Interviewer: The starting design is a nanobody against a YCII-related domain-containing protein from Coemansia.

Target sequence: MSAEAASPPSSAADDVPKKTFVVIVSDFKDAEALNRRLSVRQMHLAEATNRRKKGSLVSGGAILDSHDDGKMVGSALVMRADSKEQIIEMLMSDPYTMGKAWDLDTVQIYPYVEADF

Starting nanobody: EVQLVESGGGLVQPGGSLRLSCAASGRDRSFGPIGWYRQAPGKGRELVAGISTRFENPGYADSVKGRFTISRDNAKNTLYLQMNSLRPEDTAVYYCAFAVRRLRDDERFFIEYWGQGTLVTVSS

The predicted pose of the binder on its target:
């Protein structure tokens, strides 16, 4: 599953400025964490699709521990919301959090602006 | 503090149905993600179904999709899991769990509350 880092549709819900954040989160480090991630991955992708349609997810992907035969060990996302608090709410309800893949105690959330090339 | 009490478990034949309930009480009983989990003998606890407090997109594990339905009655502060077409592999202790964001930075990002569990046995 590749990250779709394209700009959101120009006709998405207008009129309310949204703030963009980069989000980095690690998975739990125990031996079963990857199995838990895989067990909820389809649920996570369904939610990600919905969030992309709503404009709250701009891009996302798994962090790997290696390019060669790499295992998923976390996620990096570009998200949009009215506040950091809304970002945290979305992360808390994400299937990766509920299924104990993401360790939200590791989360980093930064204000972000995309460069225009 | 939040207290969660599951009920509705029992013994049922394959193909049967059960409805589990999770009654929530206490001061922090709103606004976090809530879900049903299960733990079969000798296995780890797994997420079965989850829903946000906004009910935007209920999610289901692949093994139960199409057979189980999660729902919430806000007036009764109760979460339900309707389980249809039950199979022996659905045998487990079922728990509800609820997360509340911590506002303090010196401990875990959030607190989880868990019920005591209700046993579901599906046996031919």
């Amino acid at each position: 599953m590749s990250a779709e880092a394209a700009s959101p549709p120009s006709s998405a819900a207008d009129d309310v400025p949204k703030k963009t954040f980069v989000v980095i989160v690690s998975d739990f480090k125990d031996a079963e964490a990857l199995n838990r991630r895989l067990s909820v991955r389809q649920m996570h992708l369904a939610e990600a699709t919905n969030r992309r349609k709503k404009g709250s997810l701009v891009s996302g992907g798994a962090i790997l521990d290696s390019h060669d035969d790499g295992k998923m060990v976390g996620s990096a996302l570009v998200m949009r919301a009215d506040s950091k608090e809304q970002i945290i709410e979305m992360l808390m309800s994400d299937p990766y959090t509920m299924g104990k893949a993401w360790d939200l105690d590791t989360v980093q959330i930064y204000p972000y602006v995309e460069a225009d090339f | 503090e939040v207290q969660l009490v599951e009920s509705g478990g029992g013994l049922v034949q394959p193909g049967g149905s059960l409805r589990l309930s999770c009654a929530a009480s206490g001061r922090d009983r709103s606004f976090g993600p809530i879900g049903w989990y299960r733990q079969a003998p000798g296995k780890g606890r797994e997420l079965v179904a989850g829903i946000s407090t906004r009910f935007e997109n209920p999610g289901y594990a692949d093994s139960v999709k199409g057979r189980f339905t999660i729902s919430r009655d806000n007036a009764k502060n109760t979460l339900y899991l309707q389980m249809n077409s039950l199979r022996p592999e659905d045998t487990a202790v079922y728990y509800c769990a609820f997360a509340v964001r911590r506002l303090r930075d010196d401990e875990r990002f959030f607190i989880e509350y868990w019920g005591q569990g209700t046993l579901v046995t599906v046996s031919s």

Numbering sequentially along each chain, rather than by an antibody scheme, how does it sit?

Designer: All structures and outcomes here are computed, not measured. The binder's Pro33, Tyr37 and Leu47 gather around target Met98. Its CDR3 loop covers target Ile88, Met92 and Leu104, with salt bridges to target Asp105 and Lys100. CDR2 adds polar contacts with target Glu47, Lys54 and Glu89.

Interviewer: Each mutant alters the binder and faces the incumbent, the best design so far. CDR2's Ser52 grazes target Ser93. True or false: Ser52Gly would favor binding.

Designer: False; predicted binding is essentially unaffected. Glycine keeps the faint contact, so the hydroxyl seems dispensable, although binder Phe109 loses a backbone hydrogen bond to target Asp105. The start remains the incumbent.

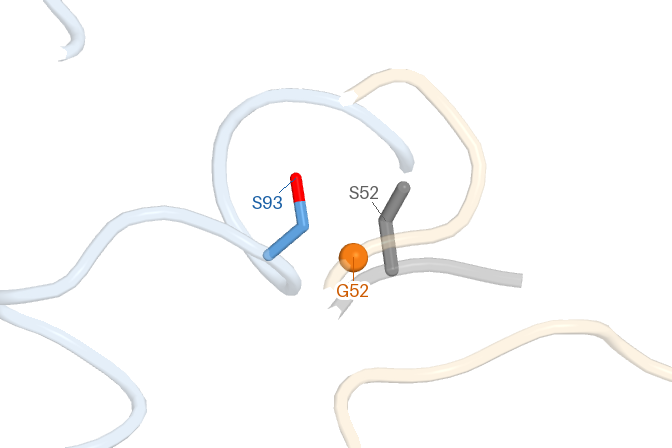
Ser52Gly beside target Ser93, with the old side chain gray, the new one orange and target residues blue. Throughout, dashed lines are the polar contacts of just the one model drawn; the text follows the consensus of the predictions, so the two can differ.

Interviewer: CDR1's Pro33 rests against target Met92, Ser93 and Met98. Its neighbor Gly35 brushes target Met98, and CDR3's Ala99 brushes target Met92. How does affinity change with Pro33Tyr, Gly35Met and Ala99Phe?

Designer: Predicted affinity falls sharply, and no reliable pose emerges. Three larger side chains may overcrowd this surface, but none can be blamed individually.

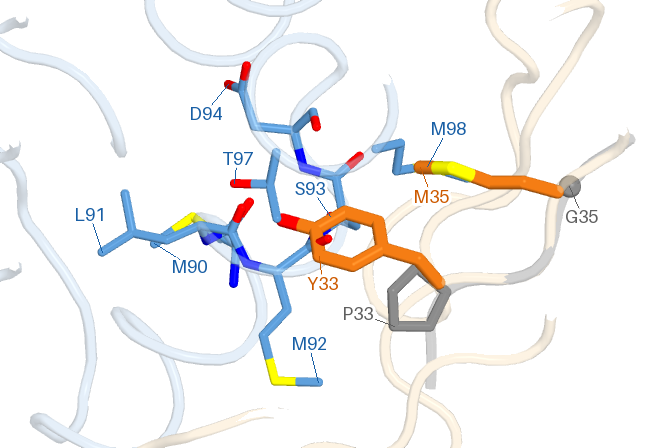
Pro33Tyr and Gly35Met laid onto the earlier pose, near target Met92, Ser93 and Met98.

Interviewer: Take Ser52Gly with CDR3's Val100Lys and Phe110Tyr. Ser52 grazes target Ser93, Val100 grazes target Met92, and Phe110 lies against target Met92, Thr97 and Leu104. Predict the effect on complex formation.

Designer: It is predicted to be strongly favored, and this mutant becomes the incumbent. All three positions keep their contacts, while binder Phe109 gains target Met92. Tyrosine preserves the aromatic ring, and the loop may settle better. Ser52Gly did little alone, which points toward the CDR3 pair without separating them.

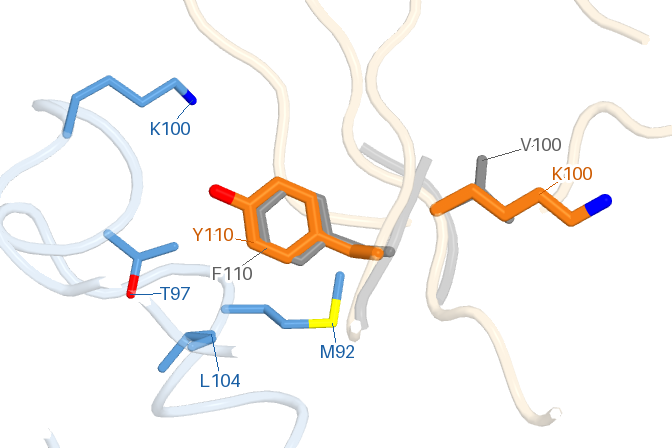
Phe110Tyr and Val100Lys with target Met92, Thr97, Lys100 and Leu104.

Interviewer: CDR2's Arg54 leans on target Glu89. In CDR3, Arg101 meets target Ile88 and Met92, and Phe109 spans both plus target Leu104, Asp105 and Val107. What do Arg54Leu, Arg101Leu and Phe109Leu do to the complex's strength?

Designer: They weaken it greatly in the prediction. Leu54 still touches target Glu89 and Leu101 adds target Glu85, but Leu109 keeps only target Ile88 and Leu104 and loses the backbone hydrogen bond. Leucine may be too small to replace that ring, though the other substitutions could also account for the drop.

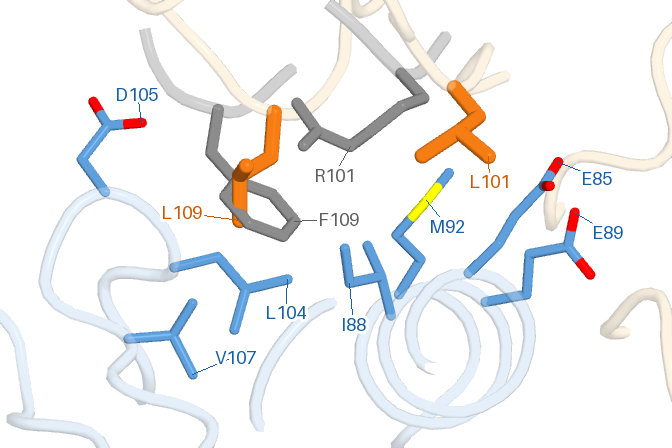
Phe109Leu and Arg101Leu near target Ile88, Met92, Leu104 and Val107.

Interviewer: CDR3's Glu107 has no lasting contact with the target. Rate Glu107Pro for binding.

Designer: Very harmful, most likely, and the predicted pose becomes uncertain. Proline restricts the backbone and might disturb the neighboring binding residues, but no contact confirms that.

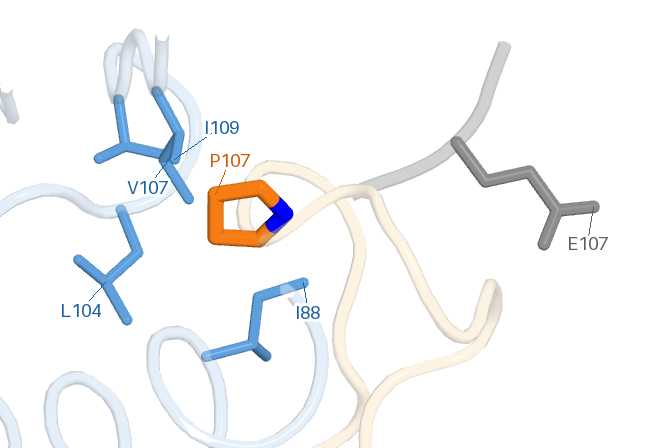
Glu107Pro laid onto the earlier pose, near target Ile88, Leu104 and Val107.

Interviewer: Ala99, at the base of CDR3, just reaches target Met92. True or false: Ala99Leu would favor binding.

Designer: True, by prediction, and it joins the incumbent. Leucine packs against target Met98, while binder Asp62 meets target Gln42 and binder Glu112 packs against target Lys100. A moderately larger hydrophobic side chain plausibly fills spare room beside the methionines.

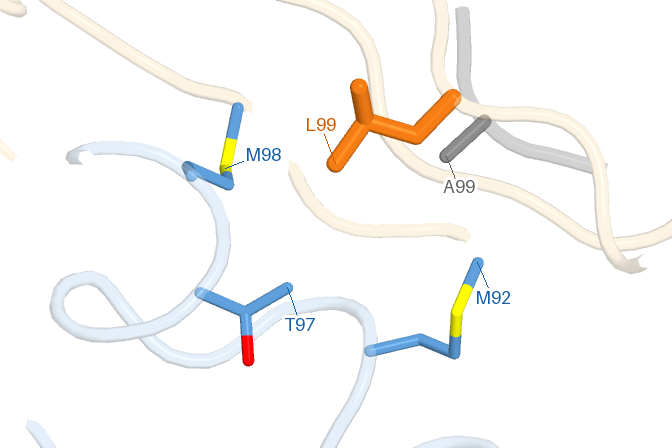
Ala99Leu among target Met92, Thr97 and Met98.

Interviewer: CDR1's Phe31 has no steady partner on the target. Describe the change in affinity from Phe31Met.

Designer: Predicted affinity holds steady. Methionine finds no partner either, so either hydrophobic residue seems acceptable. The incumbent keeps Phe31.

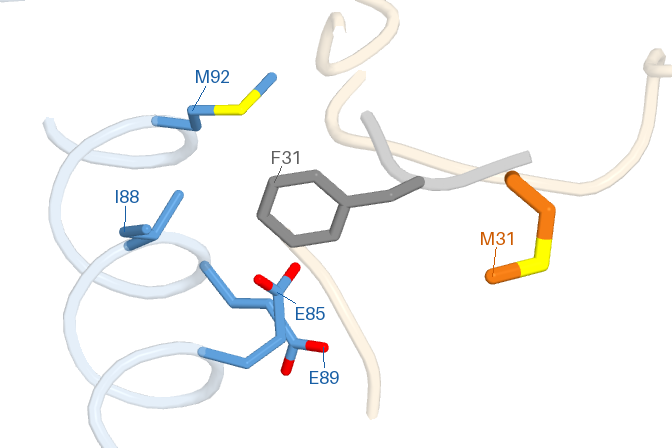
Phe31Met near target Glu85, Ile88, Glu89 and Met92.

Interviewer: CDR1's Ile34 lightly touches target Met98. What is the outlook for complex formation with Ile34Met?

Designer: It is predicted to be favored, so Met34 is carried forward. The touch stays light, and binder Leu99 actually loses its packing on target Met98. The contacts don't explain this gain.

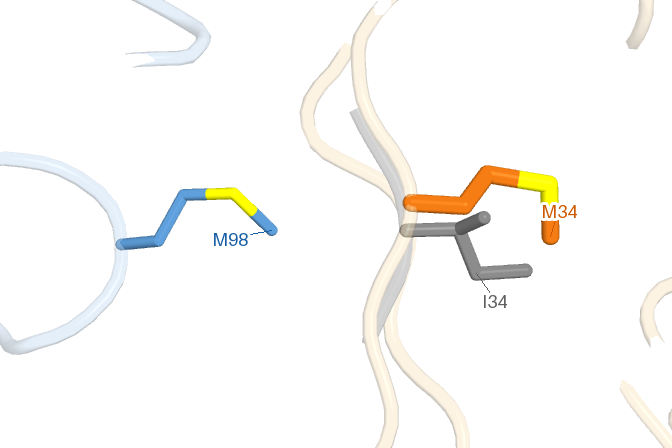
Ile34Met beside target Met98.

Interviewer: CDR1's Gly32 makes no regular target contact. What does Gly32Arg do to the complex?

Designer: It weakens the modelled complex. Arginine gains no partner, although binder Glu56 now presses against target Glu47, a like charge. That closeness may cost something, or the loop may need glycine's flexibility.

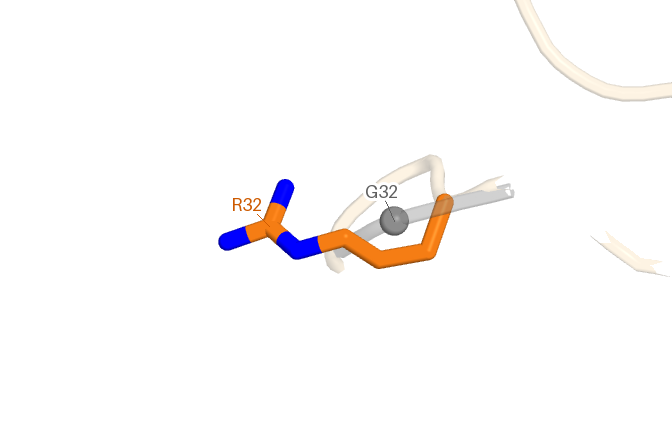
Gly32Arg, with no target residue close enough to draw.

Interviewer: Binder Arg101 lies across target Ile88 and Met92. Rate Arg101Leu on its own.

Designer: Very harmful, the prediction suggests. Leucine keeps only target Met92, and binder Phe109 loses target Met92 and Asp105, including the hydrogen bond. Small gains elsewhere don't compensate. Arginine's long side chain seems to supply packing and help position Phe109. This substitution could have been enough to sink the earlier triple-leucine mutant.

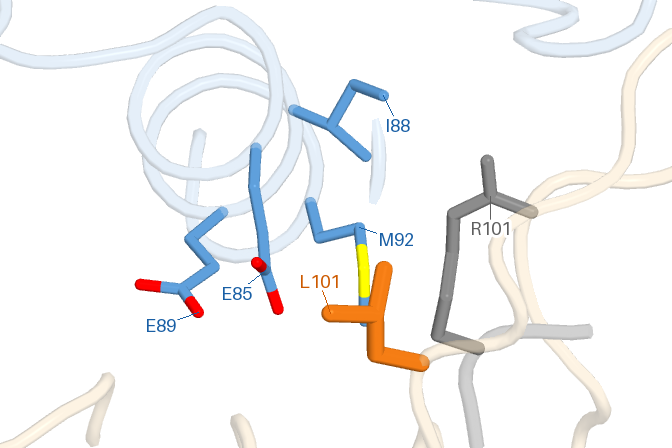
Arg101Leu near target Glu85, Ile88, Glu89 and Met92.

Interviewer: CDR2's Thr53 skims target Glu89. True or false: Thr53Val would favor binding.

Designer: False; predicted binding is about the same, and Thr53 stays. Valine makes no steady contact, and binder Glu56 loses its salt bridge to target Arg51 and hydrogen bond to target Ser93. Those exposed polar links apparently contribute little.

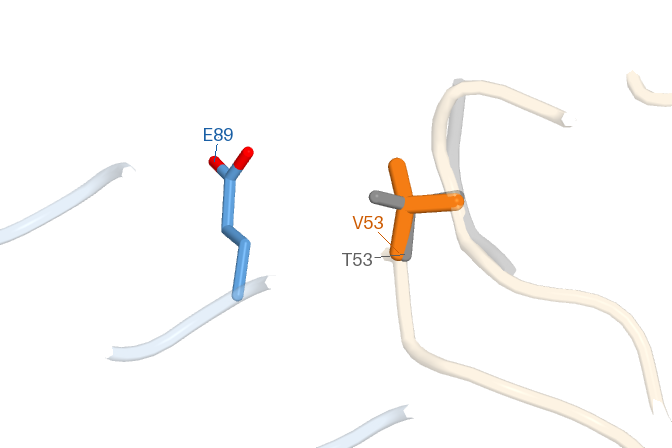
Thr53Val beside target Glu89.

Interviewer: Binder Gly32 and CDR3's Arg102 have no steady contacts, while CDR2's Asn57 brushes target Glu47 and Asn50. Describe the affinity change from Gly32Arg, Asn57Gly and Arg102Leu.

Designer: Predicted affinity falls steeply, leaving no dependable pose. Gly32Arg was already unfavorable alone. The deeper loss suggests the others add harm, but their shares are unknown.

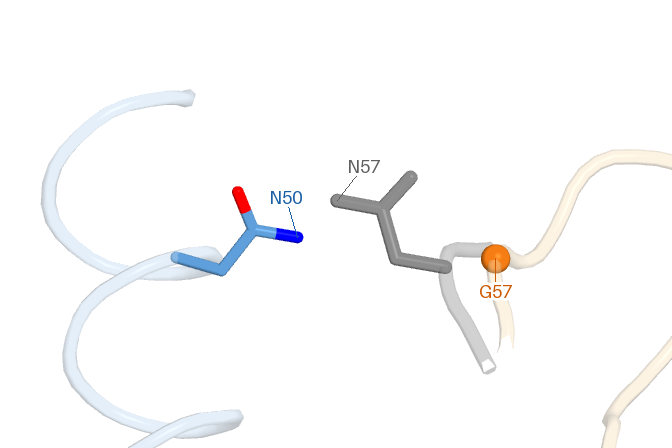
Asn57Gly laid onto the earlier pose, beside target Asn50.

Interviewer: CDR1's Ser30 has no persistent target contact. Predict how Ser30Gly affects complex formation.

Designer: It is predicted to leave it much the same, so Ser30 stays. Glycine also has no partner. Binder Leu99 regains target Met98 without evident benefit, suggesting that this contact alone isn't decisive.

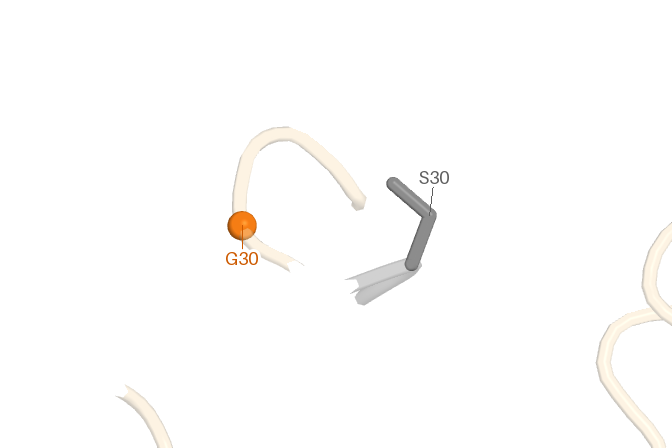
Ser30Gly, with the old binder laid onto the new pose and no target residue close enough to draw.

Interviewer: In CDR3, Arg101 contacts target Ile88 and Met92, whereas the binder's Arg104 and Asp105 have no steady partners. What do Arg101Leu, Arg104Glu and Asp105Gly do to the complex?

Designer: They weaken it greatly, as modelled. Leu101 again keeps only target Met92, and the other two remain unengaged. Binder Phe109 loses target Ile88 and Met92. Binder Arg108 loses its salt bridge to target Asp105 and approaches the like-charged target Lys84. Arg101Leu alone could explain a loss this large.

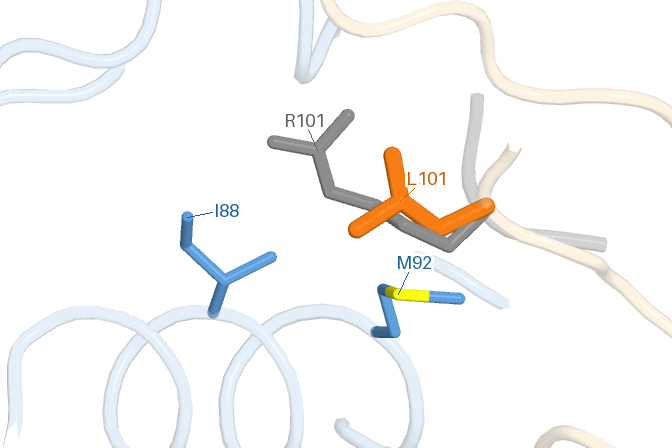
Arg101Leu beside target Ile88 and Met92.

Interviewer: CDR2's Glu56 bonds with target Arg51 and Ser93 but sits near the like-charged target Glu47. Binder Gly32 and Glu107 lack steady contacts. Rate Gly32Arg, Glu56Gly and Glu107Pro together.

Designer: Harmful, most likely, so the incumbent stands. Gly56 gives up both bonds and only grazes target Glu47, Arg32 stays unengaged, and Pro107 brushes target Asp105. The predicted loss is milder than Glu107Pro caused alone in an earlier incumbent, so proline's effect seems to depend on context. Glu56Gly's own effect can't be separated.

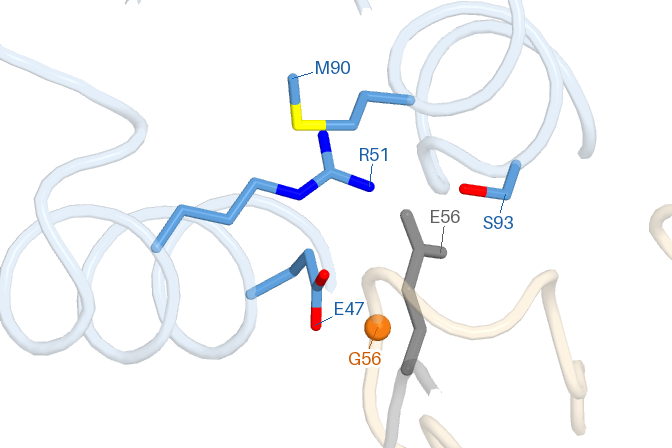
Glu56Gly near target Glu47, Arg51, Met90 and Ser93.

Interviewer: Binder Arg101 rests on target Ile88 and Met92. True or false: Arg101Thr would favor binding.

Designer: False; it is predicted to strongly disfavor binding. Threonine loses target Ile88 and hardly reaches target Met92. Both a hydrophobic and a polar replacement fare badly, suggesting that arginine's reach matters, and perhaps its charge too.

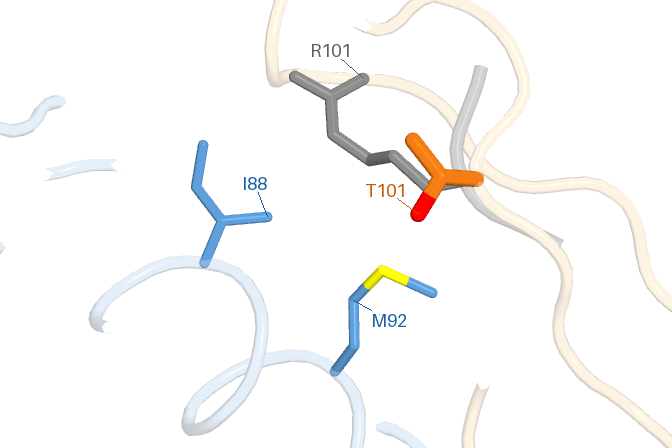
Arg101Thr beside target Ile88 and Met92.

Interviewer: Which design comes out best overall?

Designer: The one carrying Ile34Met, Ser52Gly, Ala99Leu, Val100Lys and Phe110Tyr. Its predicted binding is far better than the start's, and its interface is confidently modelled.

Final nanobody: EVQLVESGGGLVQPGGSLRLSCAASGRDRSFGPMGWYRQAPGKGRELVAGIGTRFENPGYADSVKGRFTISRDNAKNTLYLQMNSLRPEDTAVYYCAFLKRRLRDDERFYIEYWGQGTLVTVSS

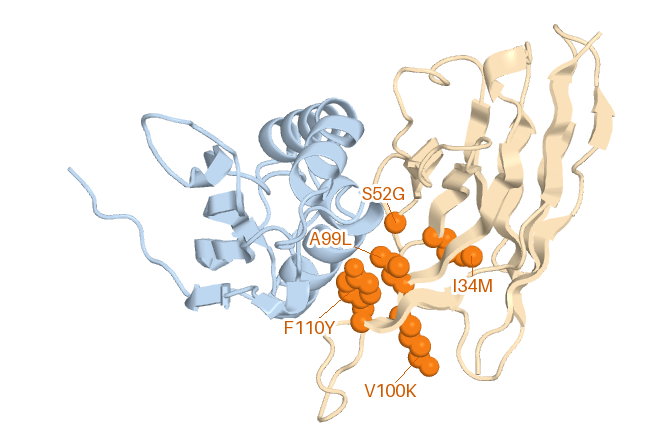
The final complex, with the target pale blue, the binder pale orange and side chains that differ from the start as orange spheres.

Interviewer: What does this target want from a binder?

Designer: The predictions favor broad coverage of its hydrophobic surface. Binder Pro33, Tyr37 and Leu47 surround target Met98, with Tyr37 hydrogen bonding to its backbone. In CDR3, the long Arg101 and aromatic Phe109 and Tyr110 cover target Ile88, Met92, Thr97, Leu104 and Val107. At the rim, binder Arg108 and Glu112 offer opposite charges to target Asp105 and Lys100. Of these binder positions, only 101 is tested alone.

The predictions also favor leucine at binder position 99 and methionine at 34, while tolerating the modest changes at 30, 31, 52 and 53. They disfavor shortening Arg101, putting arginine at 32 or proline at 107, and enlarging 33, 35 and 99 together. Even a binder residue with no steady target contact can matter to predicted binding.